# Fitting a minibinder to the acidic loops of a WapI family immunity protein

A surface made largely of loops and crowded with carboxylates is an awkward thing to bind. Its charged side chains and exposed backbone are already well solvated, so a partner has to pay for the water it displaces, with only scattered nonpolar groups to help. That is the problem at this site on a WapI family immunity protein from Pseudomonadota, approached here with a 93-residue minibinder. All structures and outcomes below are computed predictions, and none has been checked by experiment.

Target sequence: MPSFSLGSSETEKVAVTVRNYERAATGDYHDDNWLSVRVEVSAGAFSGKFDAAFLTEDFVGFREQLGALYDSLKGEANFATLEEQLSIRVVGDGRGGLTVTGEAIDQPSIGNKLAFAFAFDQTSLAPVLRELDEITSSFPIRGA

Starting binder: QDQEEIEEEADEIIEDFADDDPELREQLSKILRRLIQNGPFTARAFHEILRAISNPKAVELLRRLFNFFKKFRLSKRREEYLERMLEYYERRQ

Structure prediction before any mutation:
Amino acid sequence: MPSFSLGSSETEKVAVTVRNYERAATGDYHDDNWLSVRVEVSAGAFSGKFDAAFLTEDFVGFREQLGALYDSLKGEANFATLEEQLSIRVVGDGRGGLTVTGEAIDQPSIGNKLAFAFAFDQTSLAPVLRELDEITSSFPIRGA
Amino acid sequence: QDQEEIEEEADEIIEDFADDDPELREQLSKILRRLIQNGPFTARAFHEILRAISNPKAVELLRRLFNFFKKFRLSKRREEYLERMLEYYERRQ
């Protein structure tokens, strides 16, 4: 099961693992692109894990933004999900330093919220880009 | 506050769509109670309703719920997604 992770240590890490499409393709773009995922967050003394459903396009968009950030060292890349259960913002300082901030909510709208923040460096993005490439190649957008 | 408005709209929806259909009334009551308890209407809940209700009025119901939940708090992205999804299903009528 492919996954991507952004982490500086065992206690500062966010990871998303993709299990599968939620359903067999029906030819309906709006129904065919939900992925069953596992989210894991470690934020110092706090940690959490939960199941969710994210869209294929969320991973494609993040890969594109993170690749641009990797190449330029400036700007930001965002992983944002339709149901707002996970947001990750990666901001570059133009010198190879990165700040990762985000929030995870364990149930849509009504869940408990865990906010996280940690430093990351540009040289550590290459593995993440490869992980995202594996996700998007294994689970392409269907019916486009 | 918002809970009272949500319950009133749920009652109106049930009366409008299930007035003459006791089986549909029971289905709608269960679905709406679950949605209300789980907070604002999500895109996943729309798809669950479509799959659970074999009634041709399901798309009309979803449009009514969408217009109702827009009043309370939908993110711009979720609102745009649901609008496109509803237009897609409405055209397949």

In the starting model, the binder makes contact mainly through helices 3 and 5 and the loops leading into them. On helix 3, Arg44 pairs with target Glu22, while His47 and Arg51 meet target Asp31. Helix 5 stretches from target Glu57 and Asp58, past the target's Leu82, to the target loop carrying Asp28 and His30. Each variant introduces one or two substitutions into the best design so far.

## Helix 2 at the rim

Asn38Ser leaves predicted binding about where it was. The binder's asparagine only grazes target Pro108, Ser109 and Ile110, and the shorter serine retains just a glancing contact with Ile110. There seems to be little to lose here in this pose, and the starting design stays.

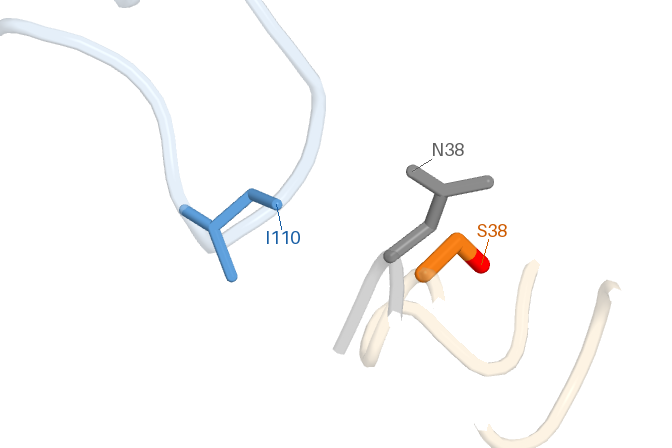
Asn38Ser beside target Ile110, with the old side chain in gray, the new one in orange and the target in blue. Only one of the repeated predictions is pictured each time, with dashes for its possible hydrogen bonds; the text goes by what most predictions agree on, which may be fewer bonds.

## Helix 5 along the acidic surface

With Arg84Ile and Met85Gln together, the design comes out behind in the prediction. Binder Met85 originally rests against target His30, which Arg84 only brushes. The variant cannot be placed reliably on the target, so its contacts are unknown. Trading methionine for a polar amide may weaken the packing on the histidine ring, but the β-branched isoleucine could also disturb the helix. Neither substitution is kept.

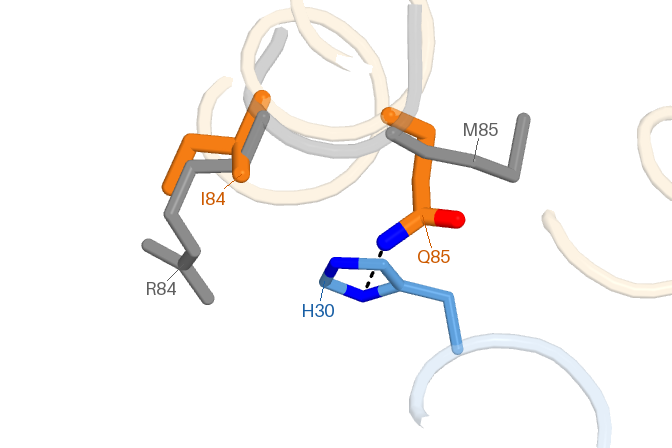
Arg84Ile and Met85Gln shown with target His30.

Tyr89Asn makes no appreciable difference by the score. The tyrosine lies against target Asp28 and hydrogen bonds to it, whereas the asparagine hardly reaches it. That suggests the bond contributes little net stability, as is common where water can substitute for a lost partner. Tyr89 stays in the binder.

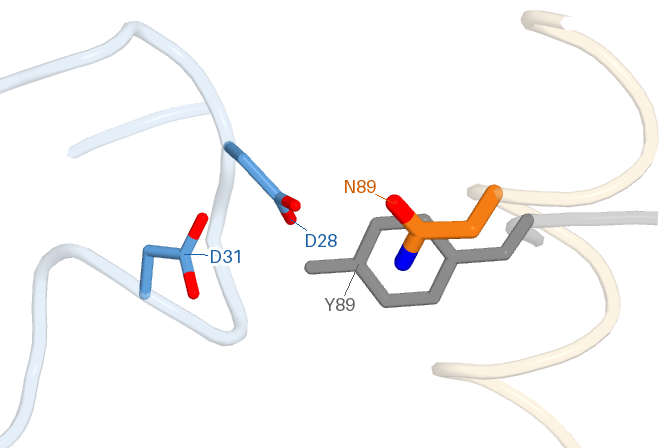
Tyr89Asn near target Asp28 and Asp31.

Combining Arg77Asn with Tyr89Ser is predicted to impair binding. Binder Arg77 normally forms salt bridges with target Glu57 and Asp58, hydrogen bonds to the backbone of target Ala80 and leans on target Leu82. No dependable pose emerges for the variant, which is set aside. Since position 89 has just tolerated losing most of its contact with target Asp28, suspicion falls on the short asparagine at 77, although the pair does not isolate it.

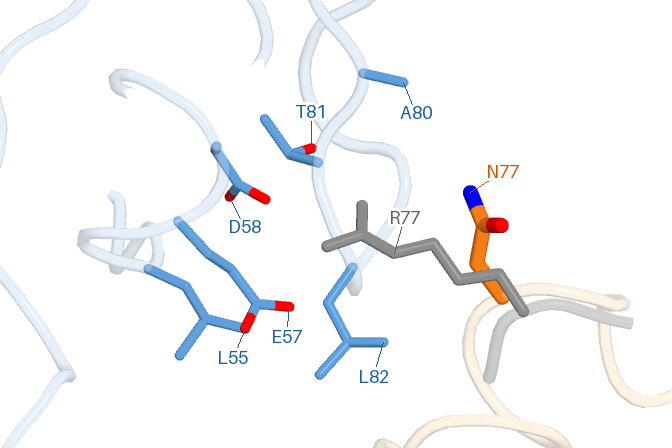
Arg77Asn among target Glu57, Asp58, Ala80 and Leu82.

Arg77Met on its own comes out level with the best design so far. The salt bridges and backbone hydrogen bond disappear, and methionine settles against target Ala80, Thr81 and Leu82. Farther along, binder Tyr88 gains packing on target Tyr29 and a hydrogen bond to its backbone. Positive charge is thus dispensable at 77 in this model, perhaps because packing can compensate. With no net gain, the arginine remains.

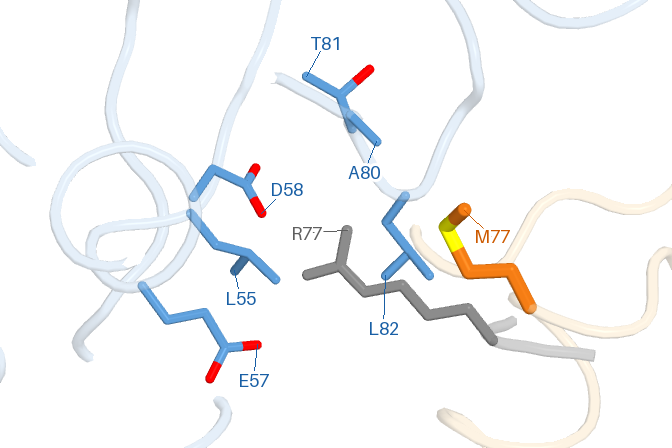
Arg77Met with target Ala80, Thr81 and Leu82 and the nearby Glu57 and Asp58.

The pair Arg77Lys and Tyr89Arg is likewise neutral in the prediction. Binder Lys77 keeps the arginine's contacts with target Asp58, Ala80 and Leu82 but loses the bridge to Glu57. Binder Arg89 forms salt bridges with target Asp28 and Asp31, while binder Arg44 stops packing against target Glu83. Gains and losses may cancel, or the new ion pairs may only just repay their desolvation. The pair is not carried forward.

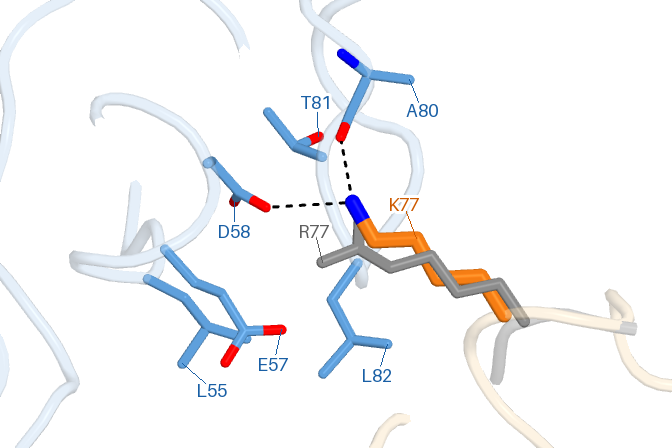
Arg77Lys beside target Glu57, Asp58, Ala80 and Leu82.

The Tyr81Val variant is predicted to bind more weakly. Binder Tyr81 spans separate target loops, hydrogen bonding to the backbone of His30 while packing against Leu82. The variant's placement is uncertain, but valine has neither the reach nor the hydroxyl to do the same job, and it is a poorer helix former. As this substitution comes alone, the loss can be assigned to position 81, and the tyrosine is retained.

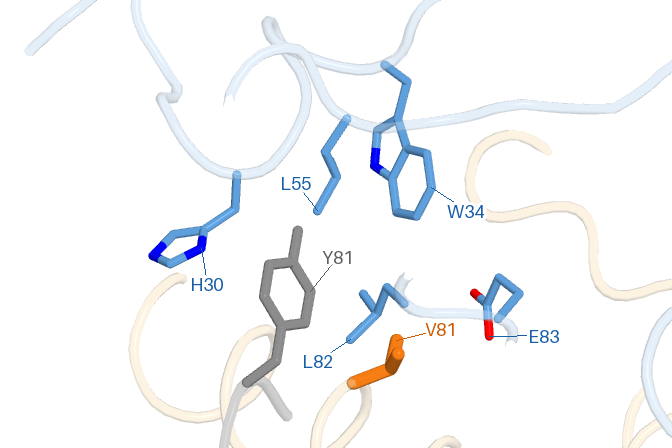
Tyr81Val laid onto the earlier design's pose, with target His30, Trp34, Leu55 and Leu82.

When Arg78Gln and Arg84Gly are introduced together, the modelled interface improves. Binder Arg78 gives up salt bridges with target Glu83 and Glu84, and the glutamine instead lies against target Leu82 and hydrogen bonds to its backbone. Position 84 only skims target His30, before and after. Elsewhere, binder Phe41 gains packing on target Leu82 and binder Tyr88 bonds to the backbone of target Gly27, while the binder's Ala43, Arg44 and Tyr89 shed some contact.

A close, neutral fit around Leu82 may be worth more than the ion pairs it replaces, though a contribution from the glycine cannot be excluded. Both substitutions enter the best design so far.

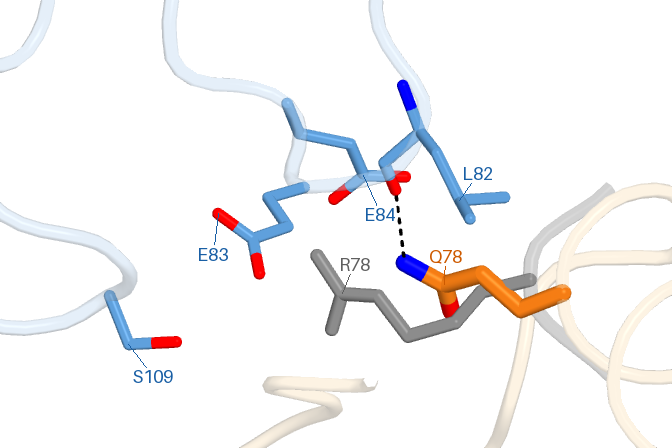
Arg78Gln with target Leu82, Glu83 and Glu84.

## The aromatic face of helix 5 and its neighbours

Gly39Arg with Tyr81Pro is far inferior by the score. In the best design so far, binder Tyr81 packs against target His30 and Leu82 and hydrogen bonds to both the His30 backbone and target Trp34. Binder Gly39 sits in a loop, scarcely meeting target Ser109. The variant has no trustworthy pose and is dropped. Proline removes the aromatic ring and probably distorts helix 5, while replacing glycine could also strain the loop.

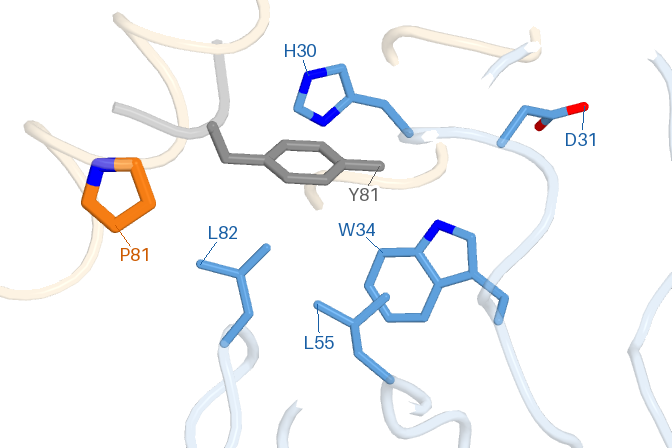
Tyr81Pro among target His30, Trp34, Leu55 and Leu82.

The modelled interface also deteriorates with Arg44Tyr and Tyr81Arg. Besides changing the tyrosine just described, this pair replaces binder Arg44, which bridges to target Glu22 and lies across target Trp34 and Ala53. The prediction does not settle on a bound arrangement. Tyrosine cannot reproduce that salt bridge, and arginine may be a poor match for the space the ring fills at 81, but their shares of the loss are unknown. Both original residues stay.

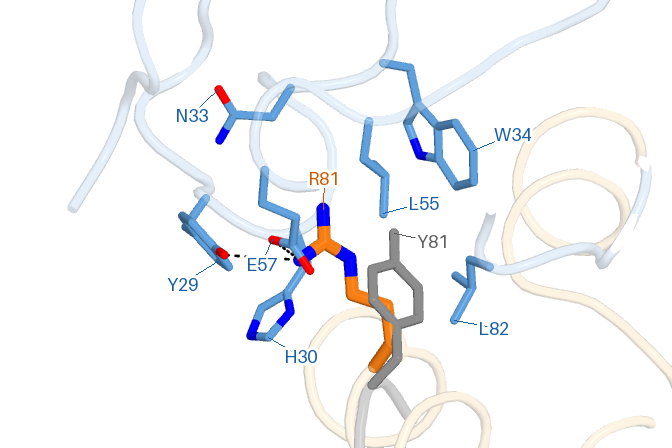
Tyr81Arg with target His30, Trp34, Leu55, Glu57 and Leu82.

Tyr81Pro alone falls far behind in the prediction. Again there is no reliable pose to inspect, but proline is evidently enough for a large loss without any change at binder position 39. Every replacement of Tyr81 has accompanied a setback, which fits a need for its ring and hydroxyl near target His30, Trp34 and Leu82. Proline probably adds a further penalty because it lacks the backbone NH that a helix uses for hydrogen bonding. The variant is discarded.

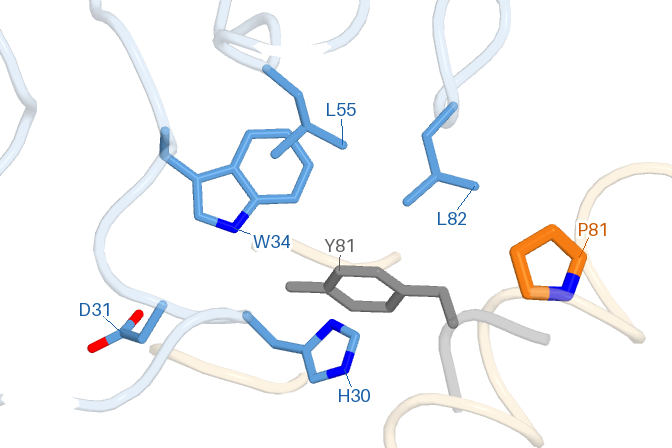
The single substitution Tyr81Pro beside target His30, Asp31, Trp34 and Leu82.

Predicted binding is essentially unchanged by Tyr88Phe. Removing the hydroxyl eliminates the hydrogen bond to the backbone of target Gly27, yet the ring still covers target Gly27 and Asp28. The hydroxyl therefore appears expendable at this position. The best design so far keeps its tyrosine.

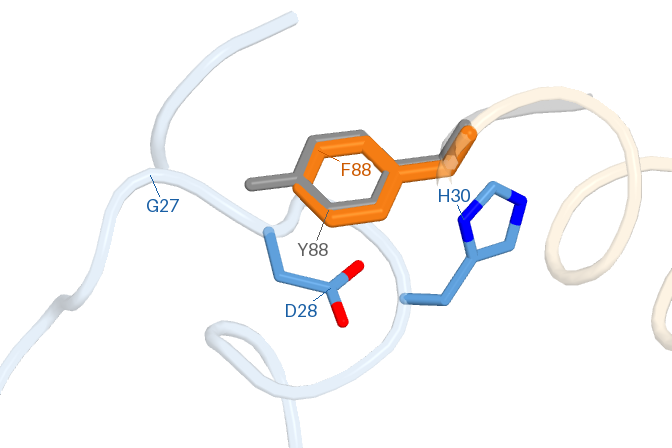
Tyr88Phe next to target Gly27, Asp28 and His30.

## The contact with target Pro108 and Ser109

The variant carrying Arg34Ala and Pro40Ser is predicted to bind much more tightly. Binder Arg34, on helix 2, has no persistent target contact, whereas the alanine packs against target Ser109. In the following binder loop, Pro40 simply rests on Ser109, and its replacement hydrogen bonds to that residue's backbone. Removing a bulky side chain and a rigid ring may let this edge fit the target more closely, although neither substitution is tested alone. Binder Tyr88 loses its hydrogen bond to target Gly27, consistent with that bond mattering little. Both substitutions are carried forward.

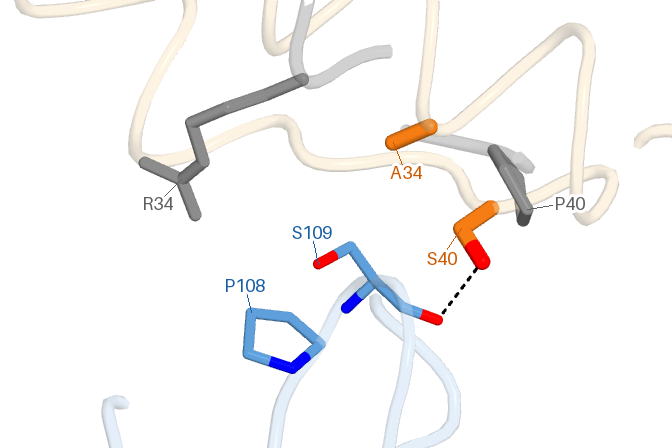
Arg34Ala and Pro40Ser with target Pro108 and Ser109.

Thr42Leu comes out ahead of this new design in the prediction. The threonine by now touches target Pro108 and Ser109, while leucine packs on Pro108 alone, a natural pairing of nonpolar side chains. The neighbours adjust too. Binder Asn38 gains a hydrogen bond to target Ser109, binder Ser40 exchanges its bond to the Ser109 backbone for packing and a side-chain bond, and binder Ala34 loses its packing there. The benefit may come from the leucine's own contact or from this rearrangement. Leu42 joins the best design so far.

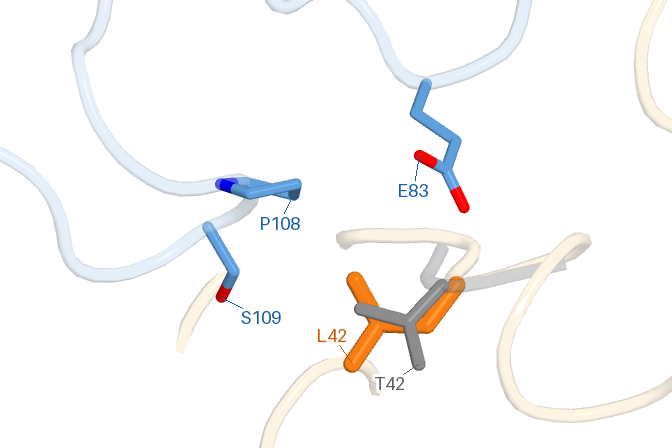
Thr42Leu near target Glu83, Pro108 and Ser109.

## The flanks of the helix 5 contact

Together, Arg77Lys and Gln78Phe are predicted to impair binding severely. Binder Lys77 bridges to target Asp58 and packs on target Thr81 and Leu82, but lacks the arginine's links to Glu57 and Ala80. Binder Phe78 cannot make the glutamine's backbone hydrogen bond and is almost out of contact with target Leu82. The binder's Ala43 and Arg44 gain packing on target Glu83, but contact with target Glu22, Gly27 and His30 thins.

Lysine at 77 was tolerated earlier, which points toward the phenylalanine. That was in a different background, however, where lysine kept the Ala80 bond, so the attribution is tentative. Neither substitution is adopted.

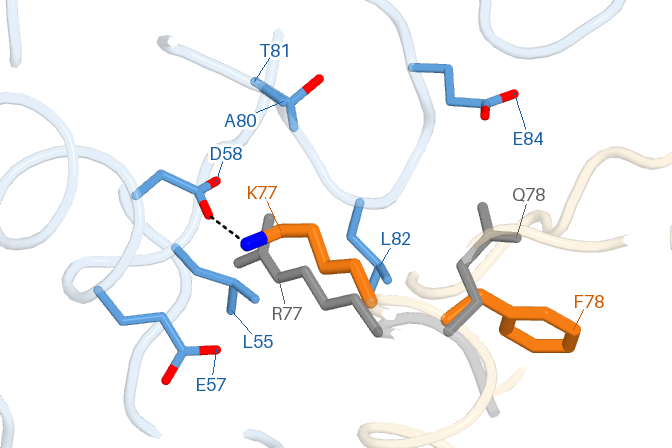
Arg77Lys and Gln78Phe among target Glu57, Asp58, Ala80, Thr81 and Leu82.

Tyr88Ile proves inferior by the score. The tyrosine ring lies over target Gly27 and Asp28, whereas isoleucine leaves them and contacts target His30. Since phenylalanine was tolerated here, the likely preference is for a flat aromatic surface against that stretch of loop, which a shorter, branched side chain cannot supply. Tyr88 is retained.

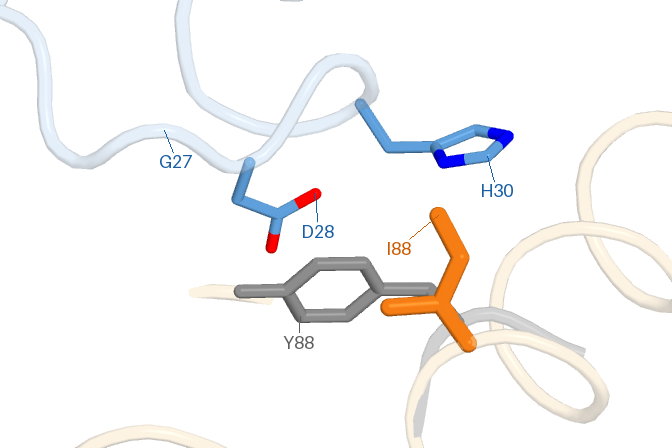
Tyr88Ile with target Gly27, Asp28 and His30.

## The interface as a whole

The best design overall carries Arg34Ala, Pro40Ser, Thr42Leu, Arg78Gln and Arg84Gly. It is far superior to the starting binder by the score, and its interface is predicted with confidence.

Final binder: QDQEEIEEEADEIIEDFADDDPELREQLSKILRALIQNGSFLARAFHEILRAISNPKAVELLRRLFNFFKKFRLSKRQEEYLEGMLEYYERRQ

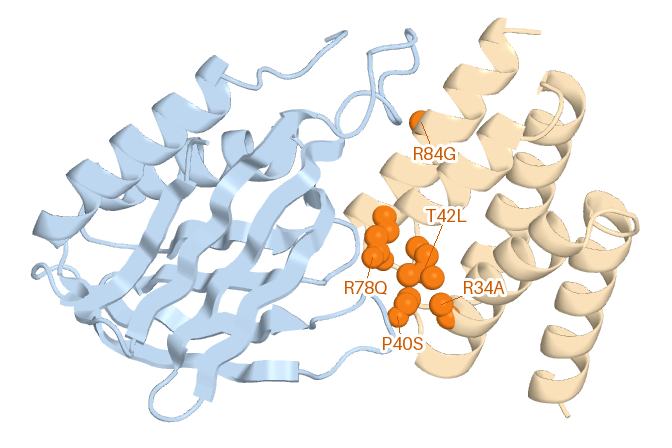
The final complex, with the target in pale blue, the binder in pale orange and side chains that differ from the start as orange spheres.

On binder helix 5, the predictions favor tyrosine at 81, set among target His30, Trp34, Leu55 and Leu82, and an aromatic ring at 88 over target Gly27 and Asp28. They favor glutamine at 78, bonded to the target's Leu82 backbone, though that evidence comes from paired substitutions. Position 77 accepts a long side chain, charged or not. Opposite target Pro108 and Ser109, the favored combination is a small residue at 34, serine at 40 and leucine at 42.

The binder's Ala43, Arg44, His47 and Arg51 on helix 3, and Met85 on helix 5, complete the modelled interface, but none is varied alone, so their individual importance remains open. The predictions argue against replacing Tyr81, above all with proline, against isoleucine at 88 and, less certainly, against a short side chain at 77 or a bulky aromatic at 78. Acidic as this target is, added salt bridges bring no evident predicted gain, and the favored designs instead combine close packing with neutral hydrogen bonds to its loops.